Side-chain changes in a nanobody against a methyl-accepting chemotaxis protein

Target, a methyl-accepting chemotaxis protein: MESKEQQLMELLKLTAQALTHMTASVTSMSFELLRSEDEVTRSAGRRMIDRMATISSGLDEHWRLIGELTGVHMGQEQLETIEEIQLQPAPRLPMA

Starting nanobody, numbered sequentially along the chain: EVQLVESGGGLVQPGRSLTLSCAASGFTKSIDHMGWYRQAPGKQRELVAAIGDGSTSYADSVKGRFTISRDNAKNSIYLQMNSLRPEDTALYYCAAWTDRGDWWKFYWGQGTQVTVSS

Co-folded model of the target and the binder:
Amino acid sequence: MESKEQQLMELLKLTAQALTHMTASVTSMSFELLRSEDEVTRSAGRRMIDRMATISSGLDEHWRLIGELTGVHMGQEQLETIEEIQLQPAPRLPMA
Amino acid sequence: EVQLVESGGGLVQPGRSLTLSCAASGFTKSIDHMGWYRQAPGKQRELVAAIGDGSTSYADSVKGRFTISRDNAKNSIYLQMNSLRPEDTALYYCAAWTDRGDWWKFYWGQGTQVTVSS
Repeated sequence: MESKEQQLMELLKLTAQALTHMTASVTSMSFELLRSEDEVTRSAGRRMIDRMATISSGLDEHWRLIGELTGVHMGQEQLETIEEIQLQPAPRLPMA
Repeated sequence: EVQLVESGGGLVQPGRSLTLSCAASGFTKSIDHMGWYRQAPGKQRELVAAIGDGSTSYADSVKGRFTISRDNAKNSIYLQMNSLRPEDTALYYCAAWTDRGDWWKFYWGQGTQVTVSS
């Protein structure tokens, strides 16, 4: 039997996951706007990326609190503690 | 631990040039895009330059004066700032964006101060 507290924590996790996925979709579209030859379009992309950065910071805090309360962490976050480093141009693969 | 470390800030006179550097460490996957933000006291943070996937983008306020570049061998990006003006005075932050599939992760440096004053 799940408690109301467990159900609330699961709801919060699902909500954070949905917002994270939505933010990812908008971010991907915004970087596509930066590829435009039209300055107005690039400017819109820069503004959108800036807004997404603010939202992402809030989501990072949301996930941190969820982790403290439940032990559940966002996806692959723990793997970023590995010290090996690669800095490369972003791969922009077309749809296969 | 993921880190972005900025350097190269300082006090310069109007019309002079300055180069900022940002070294990235602790990343386990390739970084899709990197860029520079700036924030002046009392103002909102502004993305001034971004680089990734063979392309660059600049804010209107710095276009033609600032150039972003990337050195993958050194895990670094640079911002060449020419014809500096007093309104360019700000704390400049390095930023990185990584695509994790179902989400994007945003990373920030500590910032390096640029002051343009007579």

All structures and binding effects described here are computed predictions, not experimental measurements.

The first candidate makes two changes in CDR3, Arg100Tyr and Trp103Ile, and is predicted to bind about as well as the start. Ile103 lies against target Thr20 and Ile82, while Tyr100 finds no lasting partner. The starting design, which the model cannot place reliably on the target, remains the current lead.

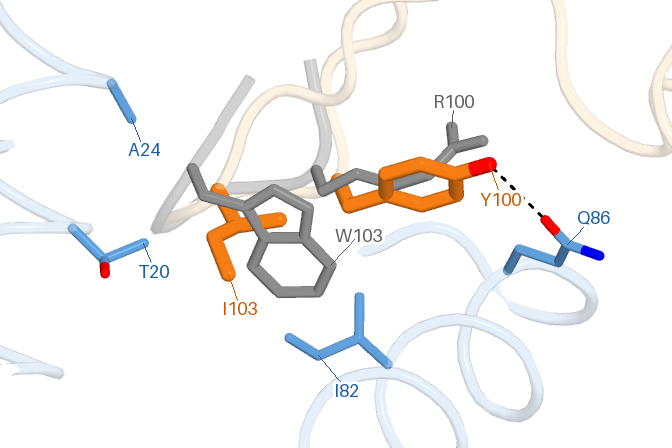
Trp103Ile and Arg100Tyr near target Thr20 and Ile82, with the old binder overlaid on the new pose, old side chains gray, new ones orange and target residues blue. In every panel, a dashed line is a polar contact in that particular model; the text goes by what most predictions agree on, which may be fewer bonds.

Asp99Leu with Asp102Gly is predicted to bind better and becomes the current lead. The nanobody now takes a defined position, with Leu99 grazing target Ser28 and Gly102 grazing target Ala24. Such light contacts suggest that the benefit lies in removing carboxylates, which are costly to bury against an uncharged stretch of helix.

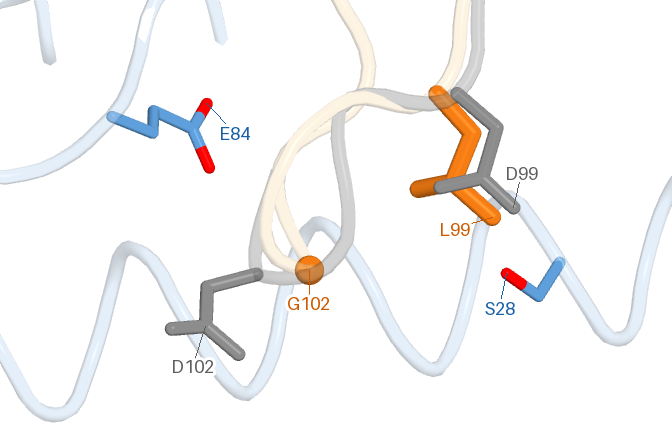
Asp102Gly and Asp99Leu near target Ser28 and Glu84, with the old binder overlaid on the new pose.

Gly102Asp with Trp103Ile leaves predicted binding about level, so the lead stands. In a shifted pose, Asp102 skims target His21 and Ala24, and Ile103 meets target Thr20 as tryptophan did. Tolerance of aspartate here hints that Asp99Leu mattered more in the previous pair, though neither change is isolated.

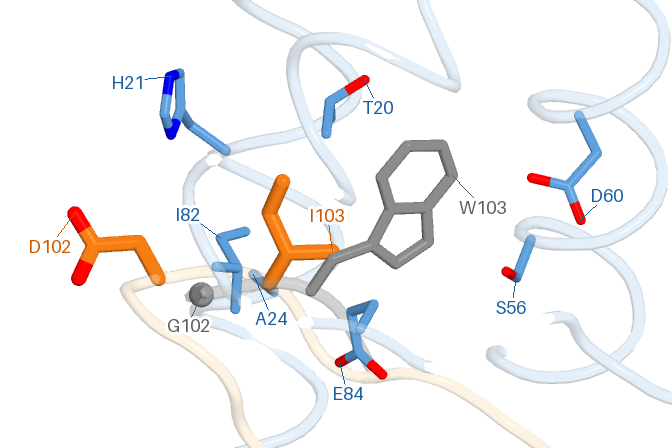
Trp103Ile and Gly102Asp beside target Thr20, His21 and Ala24.

A candidate combining Asp53Phe, Thr98Ile and Arg100Ser is predicted to bind worse. In the lead, CDR2 residue Asp53 only brushes target Arg35, and the other two have no stable partners. The candidate cannot be placed reliably, which these sparse contacts do not explain.

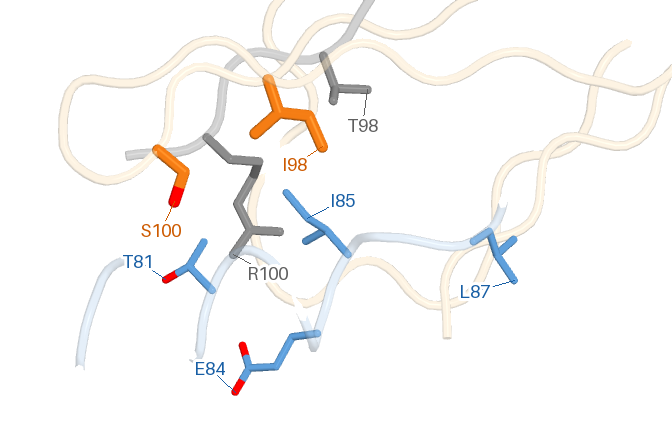
Arg100Ser and Thr98Ile with target Thr81, Glu84, Ile85 and Leu87.

Ser57Gly, Tyr58Val and Trp104Tyr together make binding far less likely, by the model. The lead hydrogen-bonds to target Arg46 through Ser57 and the backbone of Tyr58, while its Trp104 covers target Ala24, Thr27, Ser28 and Phe31. No dependable pose remains, perhaps because CDR2 is reshaped just as CDR3 trades a large ring for a smaller one.

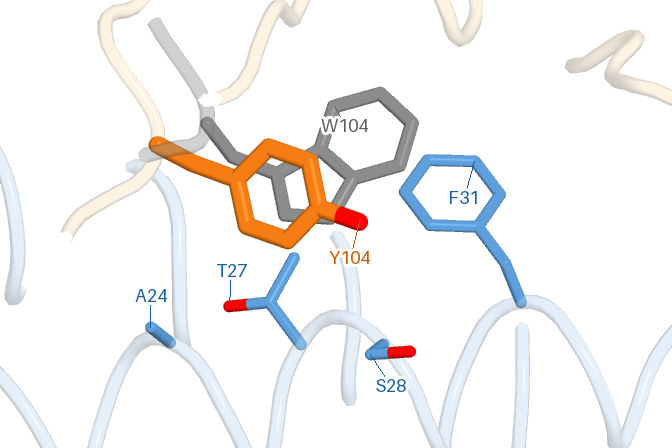
Trp104Tyr with target Ala24, Thr27, Ser28 and Phe31.

With His33Val and Gly101His, the nanobody is predicted to bind far worse. In the lead, His33 of CDR1 rests on target Phe31 and Gly101 just reaches target Glu84. The candidate has no settled pose. Glycine permits backbone turns that other residues resist, so replacing it may strain CDR3, but either change could be responsible.

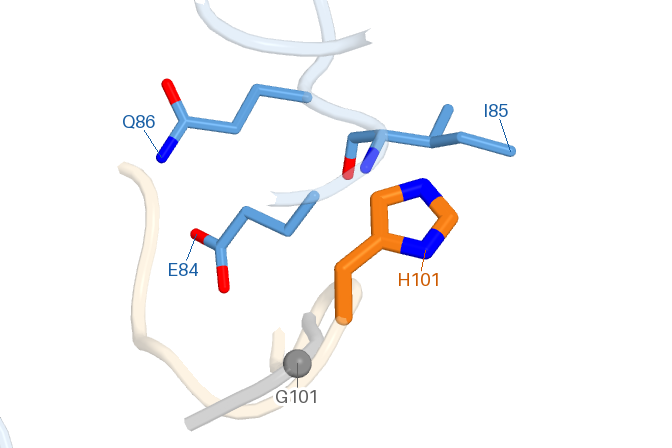
Gly101His overlaid on the lead's pose, near target Glu84, Ile85 and Gln86.

Ala59Gln plus Trp103Thr makes little difference to predicted binding and is not kept. Gln59 meets target Arg46 more fully than alanine did, whereas the small Thr103 only skims target Thr20 and Ala24. The pose shifts and framework Arg45 loses its hydrogen bonds to target Asp50 and Thr54, so gains and losses may cancel.

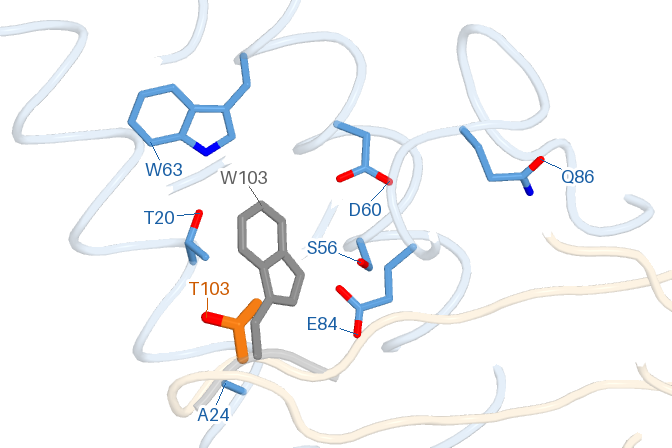
Trp103Thr near target Thr20, Ala24 and Trp63.

The combination of Trp97Phe, Gly101Ser and Trp103Leu is less likely to bind, by the model. The lead sets Trp97 against target Phe31 and Ile49, and Trp103 against target Thr20. Shrinking both side chains removes nonpolar surface, which, along with the loss of glycine, may explain why the placement becomes uncertain.

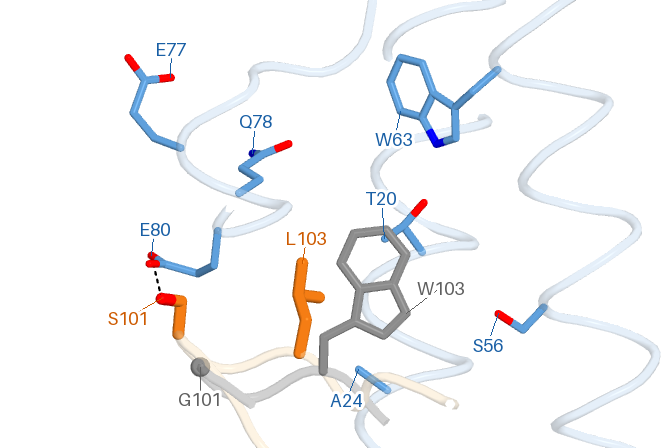
Trp103Leu and Gly101Ser with target Thr20, Ala24, Trp63 and Gln78.

Ala50Phe with Arg100Val is predicted to bind much like the current lead, which stays. Phe50 reaches target Phe31 and Leu34, a good hydrophobic match, and position 100 remains unengaged. The shifted pose, however, draws binder Phe106 off target Met52 and Ser56, possibly offsetting the gain.

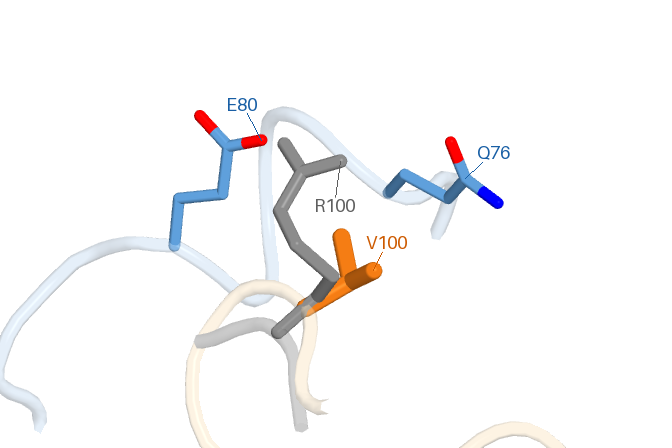
Arg100Val near target Gln76 and Glu80, with the old binder overlaid on the new pose.

Gly101Leu and Tyr107Leu give a candidate predicted to bind worse. Neither original residue has much contact with the target, yet the model loses confidence in the pose. An effect on the shape of CDR3 is plausible, since all three replacements of Gly101 appear in poorer candidates.

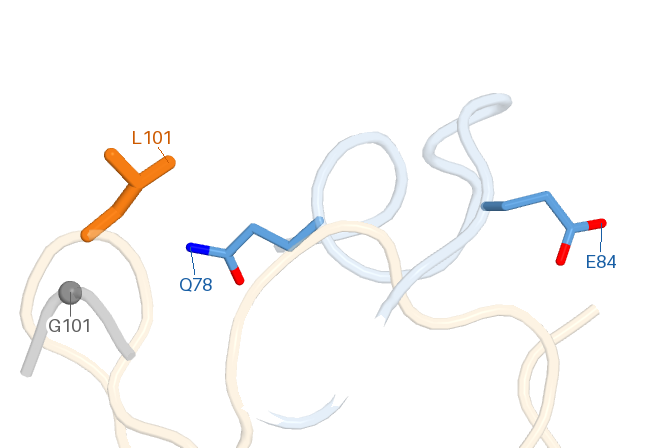
Gly101Leu with target Gln78 and Glu84.

By the model, binding is far less likely with His33Asp, Ser57Pro and Lys105Gly. Aspartate puts a charge where histidine met target Phe31, and proline lacks serine's hydroxyl beside target Arg46 while also constraining the backbone. Either could account for the undefined pose. The lead's Lys105 only grazes target Gln76.

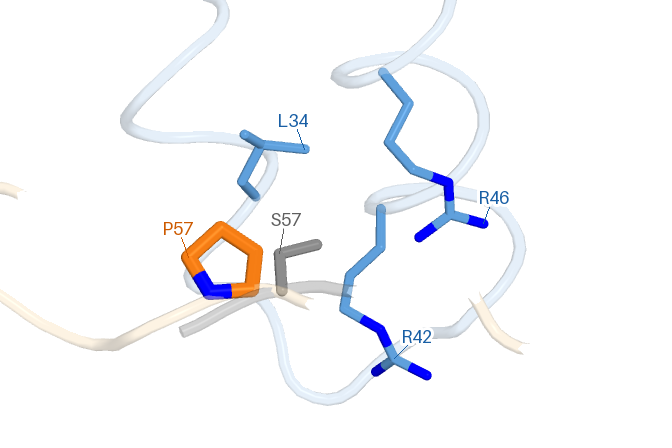
Ser57Pro with target Leu34, Arg42 and Arg46.

Exchanging aromatic rings through Trp97Phe and Phe106Trp yields worse predicted binding. The lead's Trp97 sits on target Phe31 and Ile49, and its Phe106 lies along target Met52, Ala53 and Ser56. The candidate finds no reliable placement, suggesting that ring size and shape matter at one or both sites.

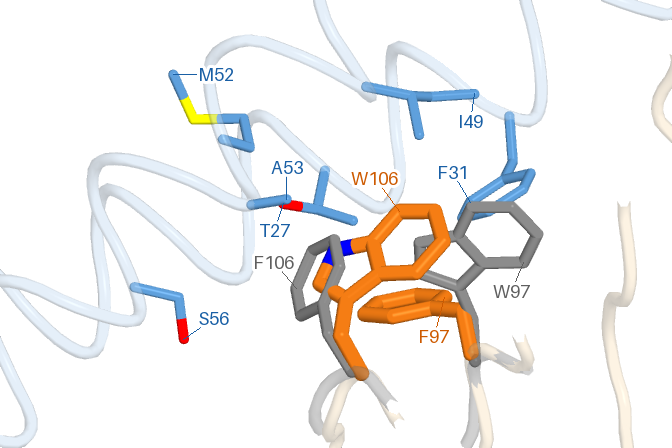
Phe106Trp and Trp97Phe overlaid on the lead's pose, near target Phe31, Ile49, Met52 and Ala53.

A candidate with Ser57Glu, Trp104Ala and Phe106Val is about as likely to bind as the lead, by the model, and is not carried forward. Glu57 forms salt bridges with target Arg42 and Arg46 but approaches the like charge of target Glu39. Ala104 and Val106 cover less of the target, while Leu99 settles onto target Thr27 and Ser28. The new contacts may compensate for the lost rings.

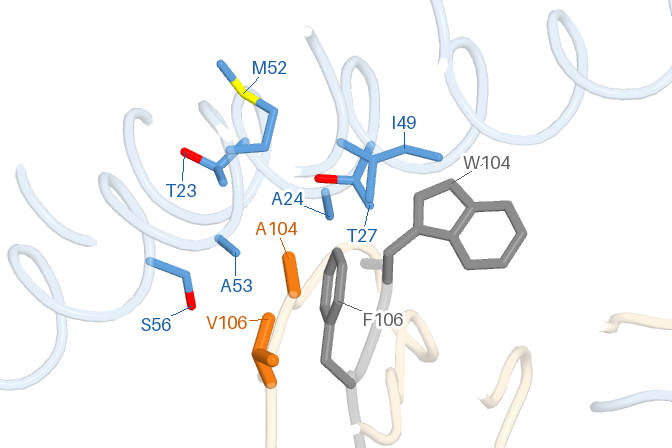
Trp104Ala and Phe106Val beside target Thr23, Ala24, Ala53 and Ser56.

Thr28Ile, Trp103Phe and Trp104Ser make binding more likely, by the model, and all three enter the current lead. Phe103 keeps target Thr20 and adds target Gln17, His21, Gly75 and Leu79. Ser104 retains only target Ala24, and Ile28 makes no consistent contact. A smaller residue at 104 may let CDR3 reseat, and in the shifted pose binder Asp60 gains a salt bridge with target Arg46.

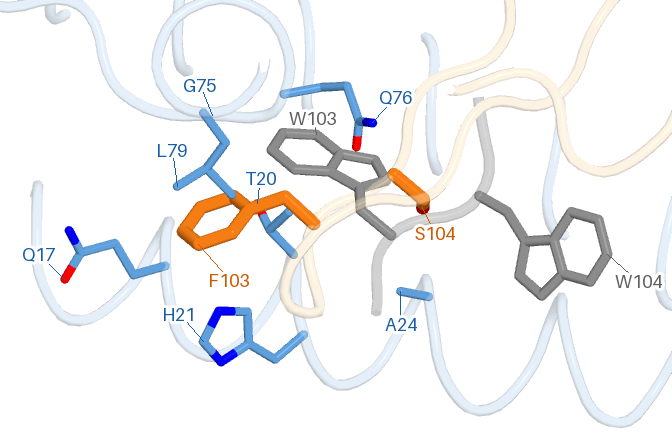
Trp103Phe and Trp104Ser among target Gln17, Thr20, His21, Ala24 and Leu79.

His33Glu with Ser57Tyr is predicted to bind worse than this lead. Tyr57 lies along target Leu34, Arg42 and Arg46 and hydrogen-bonds to the last, but binder Tyr58 and Asp60 lose their bonds to that arginine. Glu33 still meets target Phe31, where a carboxylate is probably a poor match.

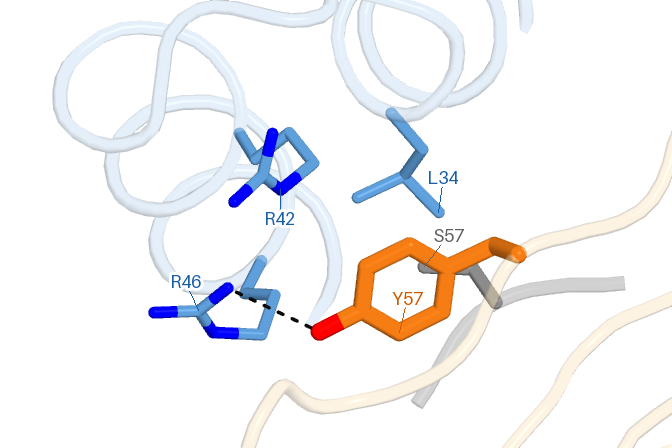
Ser57Tyr beside target Leu34, Arg42 and Arg46.

His33Val with Phe103Trp is predicted to bind better and takes over as the current lead. Val33 touches both Phe31 and Leu34 of the target, a nonpolar patch suited to its methyl groups. Trp103 now spreads across target Thr20, Trp63, Met74, Gly75 and Gln78, and framework Tyr37 gains a hydrogen bond to target Asp50, although binder Asp60 loses its salt bridge. The earlier result with Val33 may therefore reflect Gly101His or the different CDR3 around it.

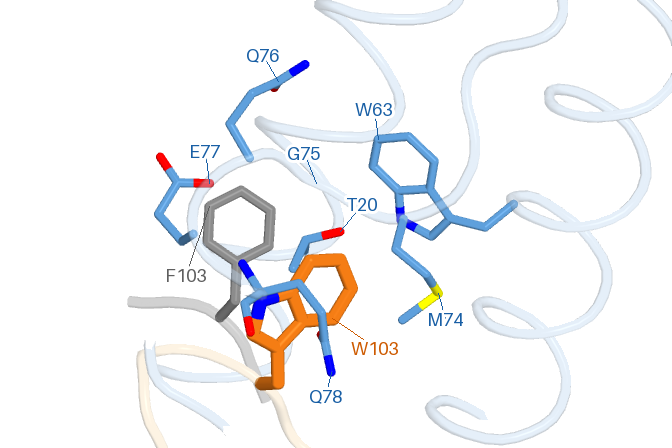
Phe103Trp among target Thr20, Trp63, Met74, Gly75 and Gln78.

After Trp103Tyr and Phe106Trp, the nanobody is far less likely to bind, by the model. Tyrosine offers a smaller ring and a hydroxyl to the broad site around target Trp63 and Met74, while tryptophan may crowd target Ala53, where Phe106 rested. With no trustworthy pose, these remain inferences.

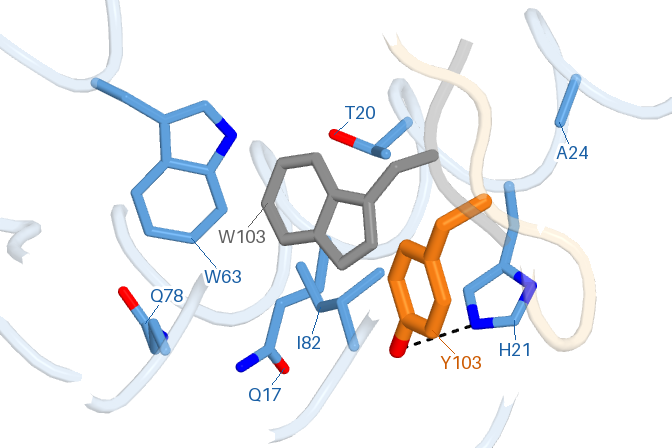
Trp103Tyr with target Thr20, His21, Trp63 and Gln78.

Val33Tyr paired with Ser57Gln is predicted to bind far worse. Both enlarge compact residues of the lead: Val33 against target Phe31 and Leu34, and Ser57 against target Arg42 and Arg46. Crowding could explain the unsettled pose, perhaps mainly at 33, since an earlier candidate accommodated the similarly sized glutamate at 57.

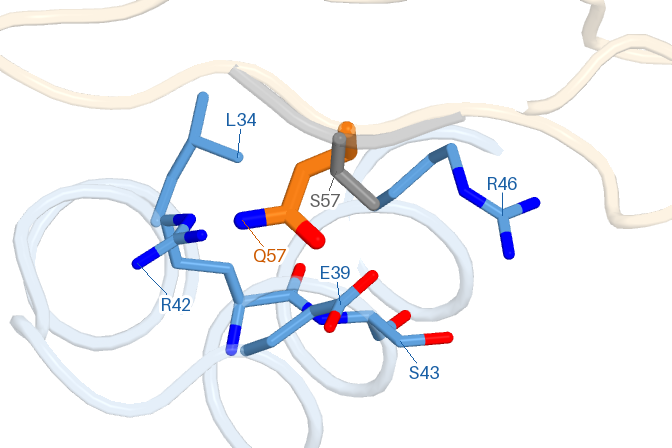
Ser57Gln overlaid on the lead's pose, near target Leu34, Glu39, Arg42 and Arg46.

Lys29Ser, Ser55Asp and Trp103Phe together give far worse predicted binding. In the lead, Lys29 has no regular partner and Ser55 only brushes target Leu34, Arg35 and Arg42. Phenylalanine may not fill the site Trp103 now occupies, but it served in an earlier lead, so the contacts do not fully explain the loss of a defined pose.

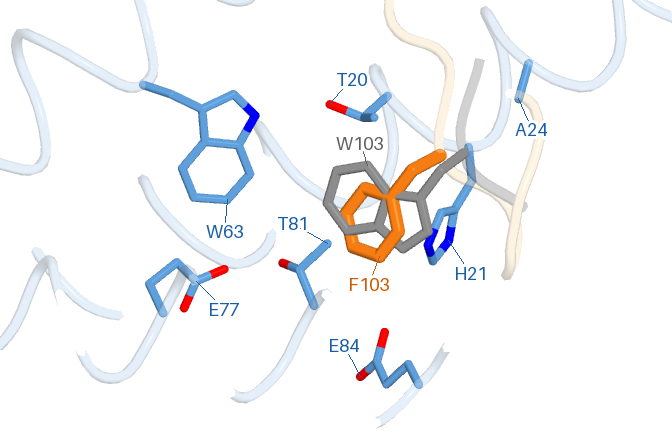
Trp103Phe with target Thr20, His21, Ala24 and Trp63.

The best design overall carries Thr28Ile, His33Val, Asp99Leu, Asp102Gly and Trp104Ser. It is predicted to bind far better than the start, with moderate confidence in the modelled interface.

Its sequence is: EVQLVESGGGLVQPGRSLTLSCAASGFIKSIDVMGWYRQAPGKQRELVAAIGDGSTSYADSVKGRFTISRDNAKNSIYLQMNSLRPEDTALYYCAAWTLRGGWSKFYWGQGTQVTVSS

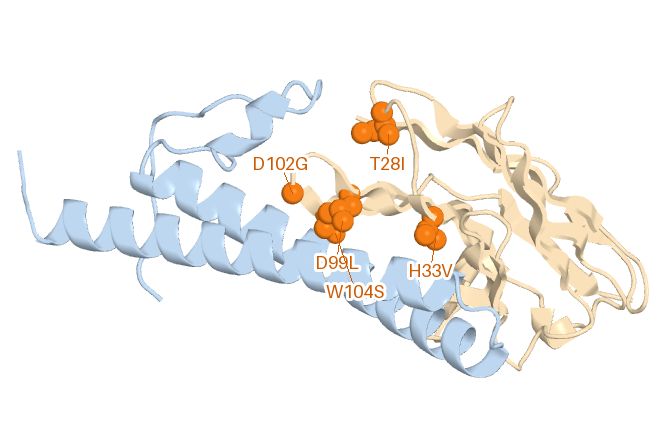
The whole final complex, with the target pale blue, the binder pale orange and side chains that differ from the start as orange spheres.

Against this target, the predictions favor nonpolar side chains around target Phe31: a compact valine at binder position 33, tryptophan at 97 and leucine at 99. They also favor tryptophan at 103, reaching target Trp63 and Met74, alongside a small serine at 104 that hydrogen-bonds to target Thr27, and phenylalanine at 106 over target Ala53.

Polar groups complete the modelled interface. Binder Ser57 and the neighboring CDR2 backbone hold target Arg42 and Arg46, and framework Tyr37 and Arg45 hydrogen-bond to target Asp50 and Thr54. Binder Lys63 and Lys105 pair with target Glu39 and Asp60, respectively.

Because every candidate combines changes, advice on single positions is tentative. The predictions favor keeping binder Gly101 and avoiding acidic residues or tyrosine at 33, aspartate at 99, glycine or proline at 57, a smaller ring at 97 and a larger one at 106.